# Fitting a nanobody to an acidic helix on MadC

A surface that mixes charged and oily side chains poses an awkward chemical problem. Burying hydrocarbon is usually favorable, but covering a carboxylate strips away water that a binder must somehow replace. This site on the malonyl-S-ACP:biotin-protein carboxyltransferase MadC from Malonomonas rubra has both, with an acid-rich helix beside a patch of nonpolar residues.

Target sequence: AKWTELQDKSFLEATARERAVGIVDEGTFTEFCGPFDKIYSPHLPLMGEAIEYDDGLVAGVGKIGKKPIFVISQEGRFIGGSIGEVSGAKMVKTIQLASDLYEEMVSEKPDLPEEMRPAVVISFETGGVRLHEANAGLLAHAEVMDQIQNCRGRVPIISLIGSRVGCFGGMGFVAAATDVIIMSQFGRLGLTGPEVIEQEMGKDEFDASDRALVYRTTGGKHKYIIGDCNYLAADSIRSFRETTTAVLQKPMEEIETFRRIGSMEKIKEQIELVKLSVSLKPKDSMDVWAHAGNENPESLINMTLDEFLAQAKRLKA

Starting nanobody (VHH): EVQLVESGGGVVQPGRSLRLSCAASGFRFSSVYMHWVRQAPGKGLEWIGYIYFSGKTEYNPSLKSLVTISRDDSTNTLYLQMNSLRAEDTAIYYCAKHTPLYEALTKGRAFDYWGKGTLVTVSS

Modelled complex:
Amino acid sequence: AKWTELQDKSFLEATARERAVGIVDEGTFTEFCGPFDKIYSPHLPLMGEAIEYDDGLVAGVGKIGKKPIFVISQEGRFIGGSIGEVSGAKMVKTIQLASDLYEEMVSEKPDLPEEMRPAVVISFETGGVRLHEANAGLLAHAEVMDQIQNCRGRVPIISLIGSRVGCFGGMGFVAAATDVIIMSQFGRLGLTGPEVIEQEMGKDEFDASDRALVYRTTGGKHKYIIGDCNYLAADSIRSFRETTTAVLQKPMEEIETFRRIGSMEKIKEQIELVKLSVSLKPKDSMDVWAHAGNENPESLINMTLDEFLAQAKRLKA
Amino acid sequence: EVQLVESGGGVVQPGRSLRLSCAASGFRFSSVYMHWVRQAPGKGLEWIGYIYFSGKTEYNPSLKSLVTISRDDSTNTLYLQMNSLRAEDTAIYYCAKHTPLYEALTKGRAFDYWGKGTLVTVSS
Repeated sequence: AKWTELQDKSFLEATARERAVGIVDEGTFTEFCGPFDKIYSPHLPLMGEAIEYDDGLVAGVGKIGKKPIFVISQEGRFIGGSIGEVSGAKMVKTIQLASDLYEEMVSEKPDLPEEMRPAVVISFETGGVRLHEANAGLLAHAEVMDQIQNCRGRVPIISLIGSRVGCFGGMGFVAAATDVIIMSQFGRLGLTGPEVIEQEMGKDEFDASDRALVYRTTGGKHKYIIGDCNYLAADSIRSFRETTTAVLQKPMEEIETFRRIGSMEKIKEQIELVKLSVSLKPKDSMDVWAHAGNENPESLINMTLDEFLAQAKRLKA
Repeated sequence: EVQLVESGGGVVQPGRSLRLSCAASGFRFSSVYMHWVRQAPGKGLEWIGYIYFSGKTEYNPSLKSLVTISRDDSTNTLYLQMNSLRAEDTAIYYCAKHTPLYEALTKGRAFDYWGKGTLVTVSS
């Protein structure tokens, strides 16, 4: 079946829609688009306008087991995954719908079973704010951060980072504010893109075309070792789906302990840091790995996922 | 049995204000989104706005400055306040119950029950 084939597809190579459909249970994904009558829907202003424009962002809802899963999936093939007014509004409203559903469910049943708690899954693929819509894009980042805060303690938000473009710019701070970050070894997470780093540092110090260097400074293995992401998954939709499912089986109280940014004040600080974009990470993840006691850091780049996780567990101890 | 009964309509002069009520029964009002919709003579349905069970509201942008929706969960009553009424506001005004949110999002059906409506005629 088509859904079953998606499970083995590379998360890196998949489209935003393939990632969204493949993360939730077969046949359960409803994309926020199509022929809703604007007069008859309470969410028509949100759904009609945001969905009619697409703007490189797939949004919808599905299920994993009994749990409603609101999915946001960015498409890097559309203007590098840059965030504009429409895609920003779609992201904000999709998160808002998840919290609205949670509130409706607990108002009906105050002792809501954990297996029915709604969740949000965000598959990032973005280089940052769209330049010609920069003001709207920056406002969208703030509004997304507000919605993440509104979900805290109620609706878990899971970040998935394994797509071709990675997660850069202000969306790196958004990802850090979510409850759990799952990366593949090919995922990239950072405040600024490799090309901007190259312009600021010069090509001799940082060569953005050097794929191995880029993965050593922003990649999933490095981020896992330093604790910037919580889980590593293999480069398949199946592995991201299985990891997401396992995380969401945990009680909300446990999920909250994974969070990188905890308070509204910290979220506001992170928004201001997006504007500054001046701090640089260590030059090379191999320096970090060697400092942490890995005697042969270059070997970590070529290890299988299982070998890496075994080695990384020792390093984090 | 779900019942929605609108009241407060009638003939009103231009420039005046009017408050409509919707008495609800047969469901847990405090857990439900509620809507106001109107239909002017010879025209299609026009969505006015909704109120979430937390009190949060959203309005049709063309009507936002003219209307206010509120609810009283202790009396199971939904309200529509309309100001500066004009002849084009002449319509039958309906309240409607939102379908549970997940079902509405996945099946595309926003309203599962409607009232009979109350007529508002704005004329001098």

Residues are numbered sequentially along each chain, without an antibody numbering scheme. All structures and binding outcomes here are computed rather than measured. Each step makes an edit to the current lead, the best design up to that point, and is compared with it.

## 1. What does V32H do in CDR1?

The binder's Val32 has no steady contact with the target. Histidine brings a polar ring to the position.

Prediction: Binding is essentially unchanged. His32 only grazes the target's Glu108, and although the binder's Ser31 gains a hydrogen bond to that glutamate, the starting design remains the current lead.

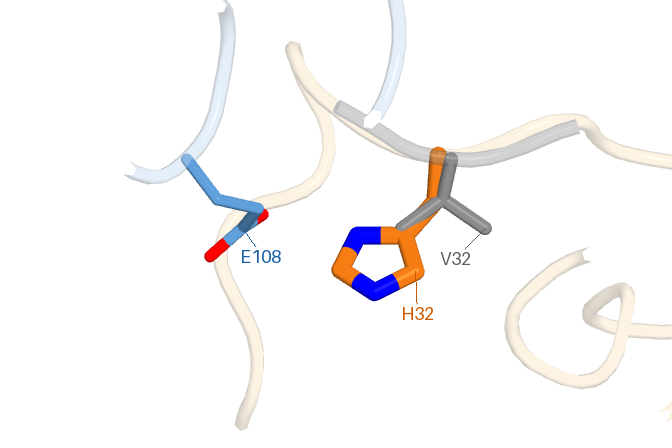
V32H near target Glu108, with the old side chain in gray, the new one in orange and the target in blue. Each close-up shows one of several predicted models, with close polar atoms joined by dashes; only those that persist from model to model count as bonds in the text.

## 2. How does R28H compare?

Arg28, also in CDR1, hydrogen-bonds to the target backbone at Ser107 and Glu108.

Prediction: Neither a gain nor a loss emerges, so arginine stays. His28 just brushes target Ser107, and the pose shifts. The binder picks up contacts with target His43 and Leu46 while giving up packing elsewhere, changes that may offset each other.

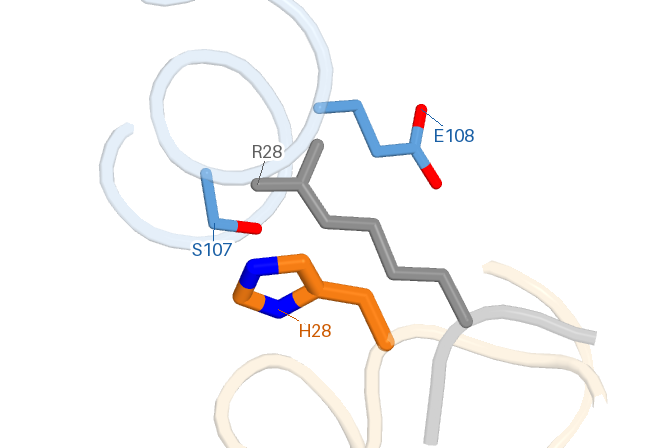
R28H beside target Ser107 and Glu108.

## 3. What happens with L101Q in CDR3?

The binder's Leu101 rests against the target's Asp100 and Leu101, while its backbone hydrogen-bonds to target Glu104. Glutamine is similar in size but ends in a polar amide.

Prediction: The edit brings a large predicted loss and is dropped. The complex has no reliable pose from which to read new contacts. A likely reason is that an amide sheds water at a cost and pairs poorly with the target's leucine.

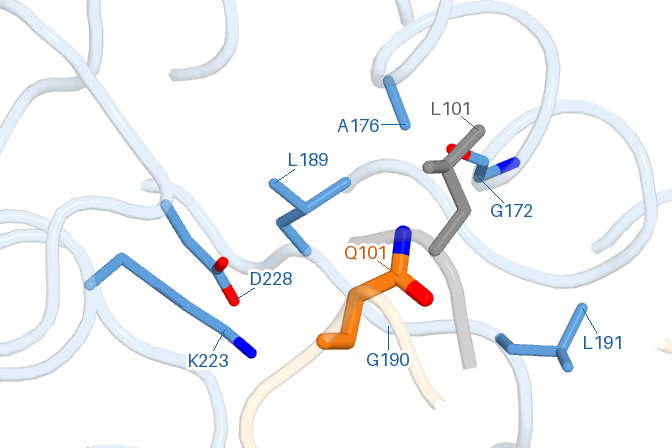
L101Q with the binders overlaid, showing target residues including Leu189, Leu191 and Lys223.

## 4. What does V32Y change?

Back in CDR1, Val32 still lacks a steady partner. Tyrosine offers a longer, aromatic side chain tipped with a hydroxyl.

Prediction: A slight gain makes this the current lead. Tyr32 lies against target Glu108 and hydrogen-bonds to it. Reach probably matters, since neither valine nor histidine engages that glutamate firmly.

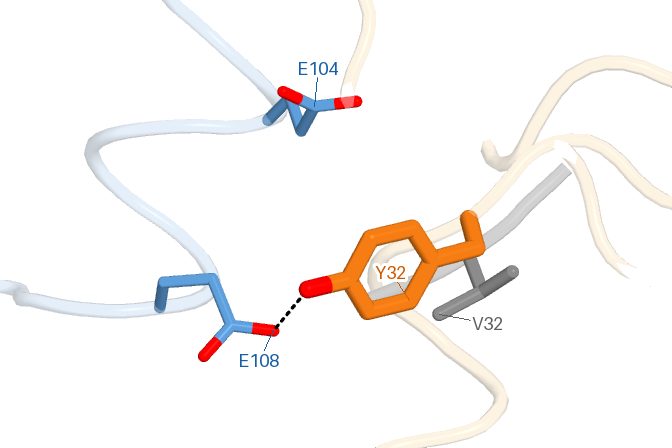
V32Y with target Glu104 and Glu108.

## 5. What follows from G108S?

The binder's Gly108 sits in CDR3 and makes no consistent target contact. Serine adds a small polar side chain.

Prediction: The predicted loss is large, with no dependable pose, and glycine is kept. Contacts do not explain this result. The loop may need a backbone bend or a tight fit that only glycine allows.

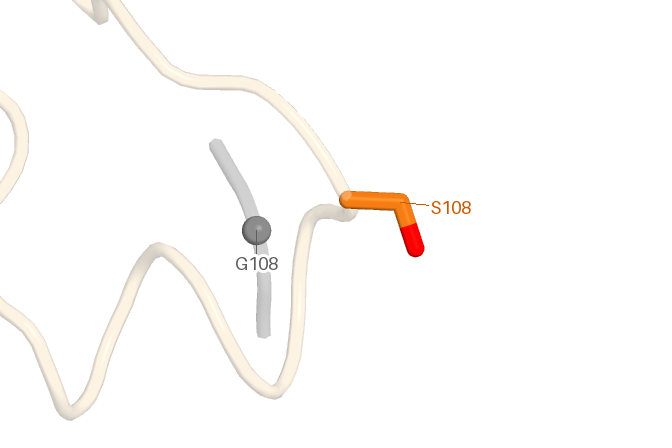
G108S with the binders overlaid and no target residue near enough to draw.

## 6. How does F53W sit against the helix?

In CDR2, Phe53 leans on the target's Glu103 and Glu104. Tryptophan enlarges the aromatic surface.

Prediction: This is probably a loss, and the current lead stands. Trp53 touches both glutamates and also target Asp100, while the pose shifts and polar contacts form elsewhere. Those additions do not account for the outcome, though a bulky ring may keep water away from the acids.

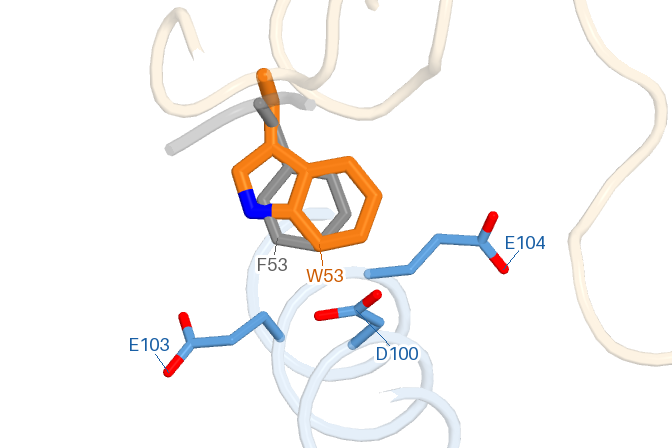
F53W among target Asp100, Glu103 and Glu104.

## 7. And how does F53H sit there?

The same Phe53, lying against target Glu103 and Glu104, now becomes a smaller, more polar ring.

Prediction: Histidine gives a predicted gain and joins Tyr32 in the current lead. His53 itself only skims target Glu103. In the shifted pose, however, binder Tyr32 meets target Glu104, and binder Lys56 forms a salt bridge with target Asp100. The smaller ring may suit these acidic surroundings and let its neighbors settle in.

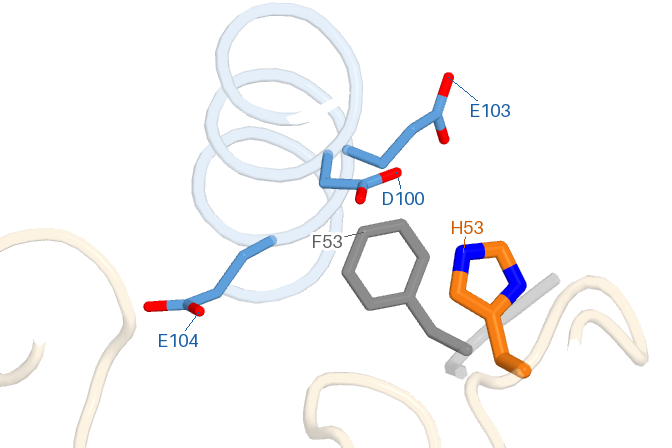
F53H among target Asp100, Glu103 and Glu104.

## 8. What is the effect of K56F?

Lys56 in CDR2 lies along target Gln96 and pairs with the charge of target Asp100. Phenylalanine substitutes an uncharged ring.

Prediction: A slight loss leaves lysine in place. Phe56 has no salt bridge and hardly reaches Gln96. The pose shifts, and new contacts, including a salt bridge from binder Arg28 to target Glu108, may cushion the change.

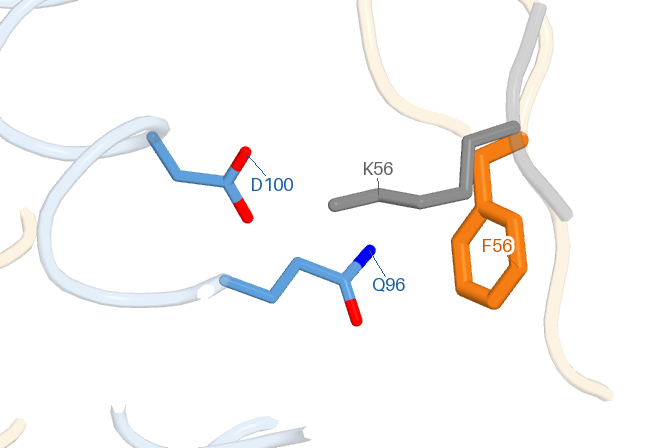
K56F beside target Gln96 and Asp100.

## 9. What about K56T?

Here a short, neutral, polar side chain replaces the lysine that contacts target Gln96 and Asp100.

Prediction: The two designs come out about level, and the current lead is unchanged. Thr56 makes only glancing contact with Gln96, but the binder's framework residues Leu45 and Trp47 engage target His43 and Ser41, respectively. Either these contacts compensate, or lysine's salt bridge contributes little.

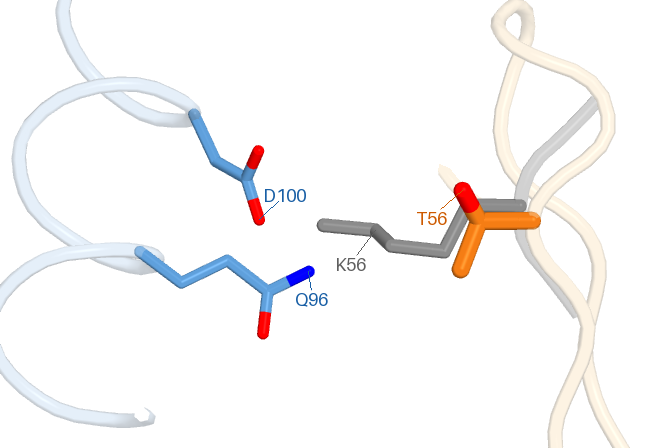
K56T beside target Gln96 and Asp100.

## 10. Where does K56R leave the interface?

Lys56 meets target Gln96 and Asp100 with a flexible chain ending in an amine. Arginine carries the same charge on a broader guanidinium group.

Prediction: This is a gain, and the edit is carried forward. Arg56 preserves the packing and the salt bridge while adding a hydrogen bond to Gln96. Binder Ser31 and Tyr52 also gain hydrogen bonds, to target Glu108 and Glu103 respectively. Since the charge is unchanged, the advantage plausibly lies in arginine's reach and hydrogen-bonding geometry.

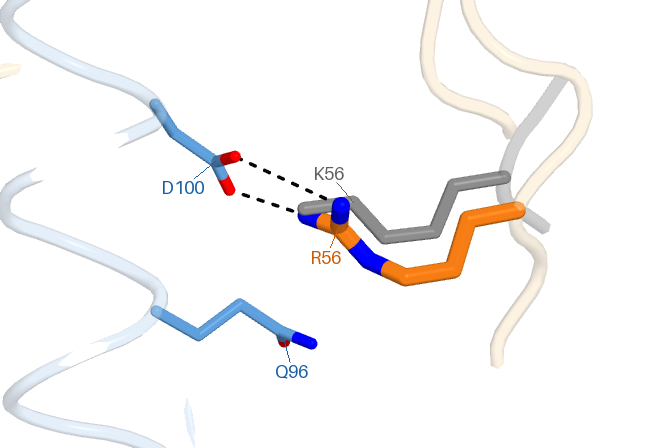
K56R beside target Gln96 and Asp100.

## 11. How does R56L fare?

Arg56 now links the target's Gln96 and Asp100. Leucine offers a shorter, branched hydrocarbon.

Prediction: A large loss follows, so arginine stays. Leu56 merely brushes target Lys93 and Gln96, and the hydrogen bonds just gained by binder Ser31 and Tyr52 disappear. The drop may exceed those for the other uncharged residues partly because the comparison is now with arginine, which has more to lose than lysine.

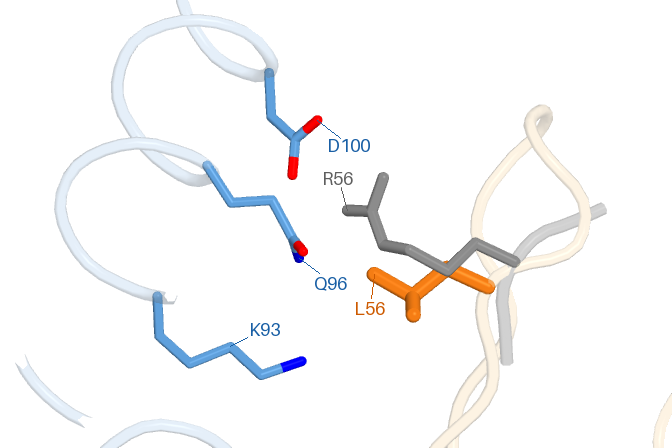
R56L with target Lys93, Gln96 and Asp100.

## 12. What does L105K do in CDR3?

The binder's Leu105 nestles against target Phe32, His43 and Phe70, and its backbone hydrogen-bonds to that histidine. Lysine introduces a positive charge.

Prediction: Leucine is retained, as lysine brings a large predicted loss and no trustworthy pose. Placing a charge in this mostly nonpolar patch is probably costly, despite the acidic helix nearby.

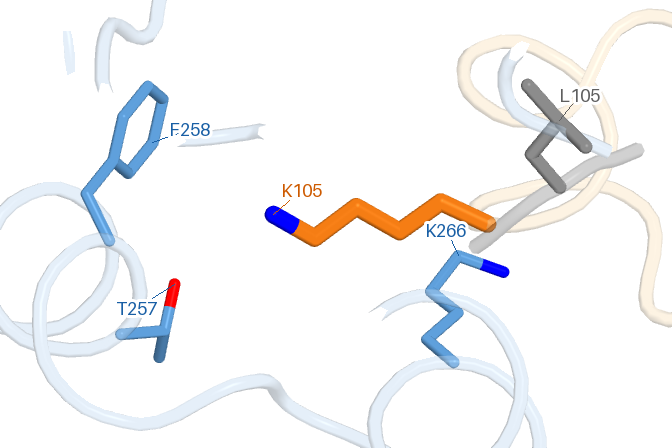
L105K with the binders overlaid, showing target Thr257, Phe258 and Lys266.

## 13. What comes of Y102F?

Tyr102 in CDR3 fits against target Val61, Lys63, Pro68 and Leu101. Phenylalanine keeps the ring and removes the hydroxyl.

Prediction: The result is a large loss, with the binder's placement uncertain, and tyrosine stays. Its modelled contacts involve only packing, so they leave the result unexplained. The hydroxyl might help shape the loop or orient the ring.

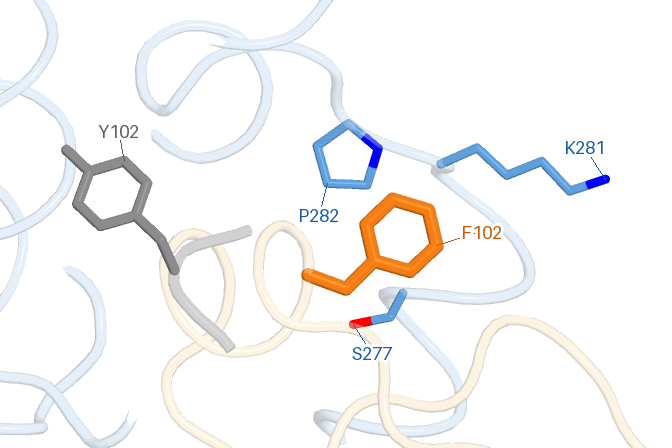
Y102F with the binders overlaid, showing target Ser277, Lys281 and Pro282.

## 14. How does L105I fit?

The binder's Leu105, set against target Phe32, His43 and Phe70, becomes an isomer that branches closer to the backbone.

Prediction: Isoleucine gives a loss and is not kept. Ile105 still touches target Phe70 and picks up target Ile39, but loses the Phe32 and His43 contacts, including the backbone hydrogen bond. Together with the lysine result, this suggests that the patch selects for shape as well as nonpolar character.

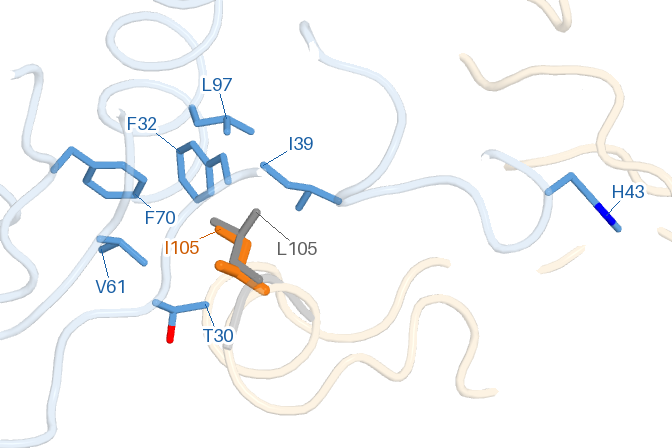
L105I with target residues including Phe32, Ile39, His43 and Phe70.

## What this target wants

The best design overall is the one from step 10, carrying V32Y/F53H/K56R. It shows a large predicted gain over the start, and its interface is modelled with confidence.

Final sequence: EVQLVESGGGVVQPGRSLRLSCAASGFRFSSYYMHWVRQAPGKGLEWIGYIYHSGRTEYNPSLKSLVTISRDDSTNTLYLQMNSLRAEDTAIYYCAKHTPLYEALTKGRAFDYWGKGTLVTVSS

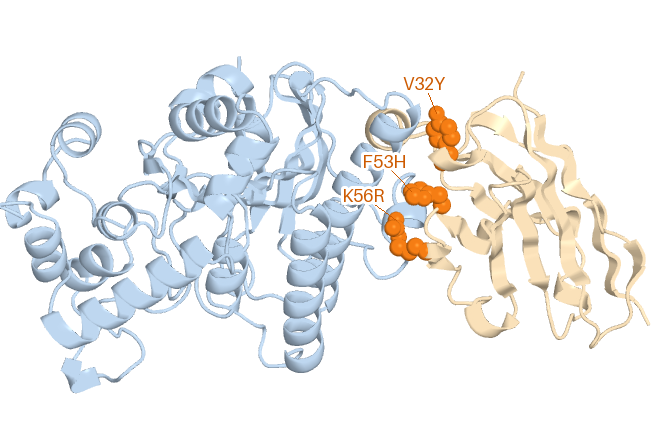
The final complex, with the target in pale blue, the binder in pale orange and the V32Y/F53H/K56R side chains as orange spheres.

Along the target's helix, the predictions favor side chains with the reach to make polar contacts. In CDR2, Arg56 links target Gln96 and Asp100, Tyr52 and the compact His53 hydrogen-bond to target Glu103, and Glu58 pairs with target Lys93. In CDR1, Ser31 and Tyr32 hydrogen-bond to target Glu108, and Tyr33 to target Asp100. The advantage of Tyr32 is slight, and the roles of binder Ser31, Tyr33, Tyr52 and Glu58 rest on modelled contacts alone. Binder position 28 accepts either arginine or histidine.

At the nonpolar patch, the predictions favor leaving CDR3 as it is, with leucines at 101 and 105, tyrosine at 102 and glycine at 108. They argue against polar or charged replacements for those leucines, against nonpolar residues at binder position 56, and probably against a bulkier ring at 53. Even conservative CDR3 edits, such as removing a hydroxyl or moving a branch, carry a predicted cost.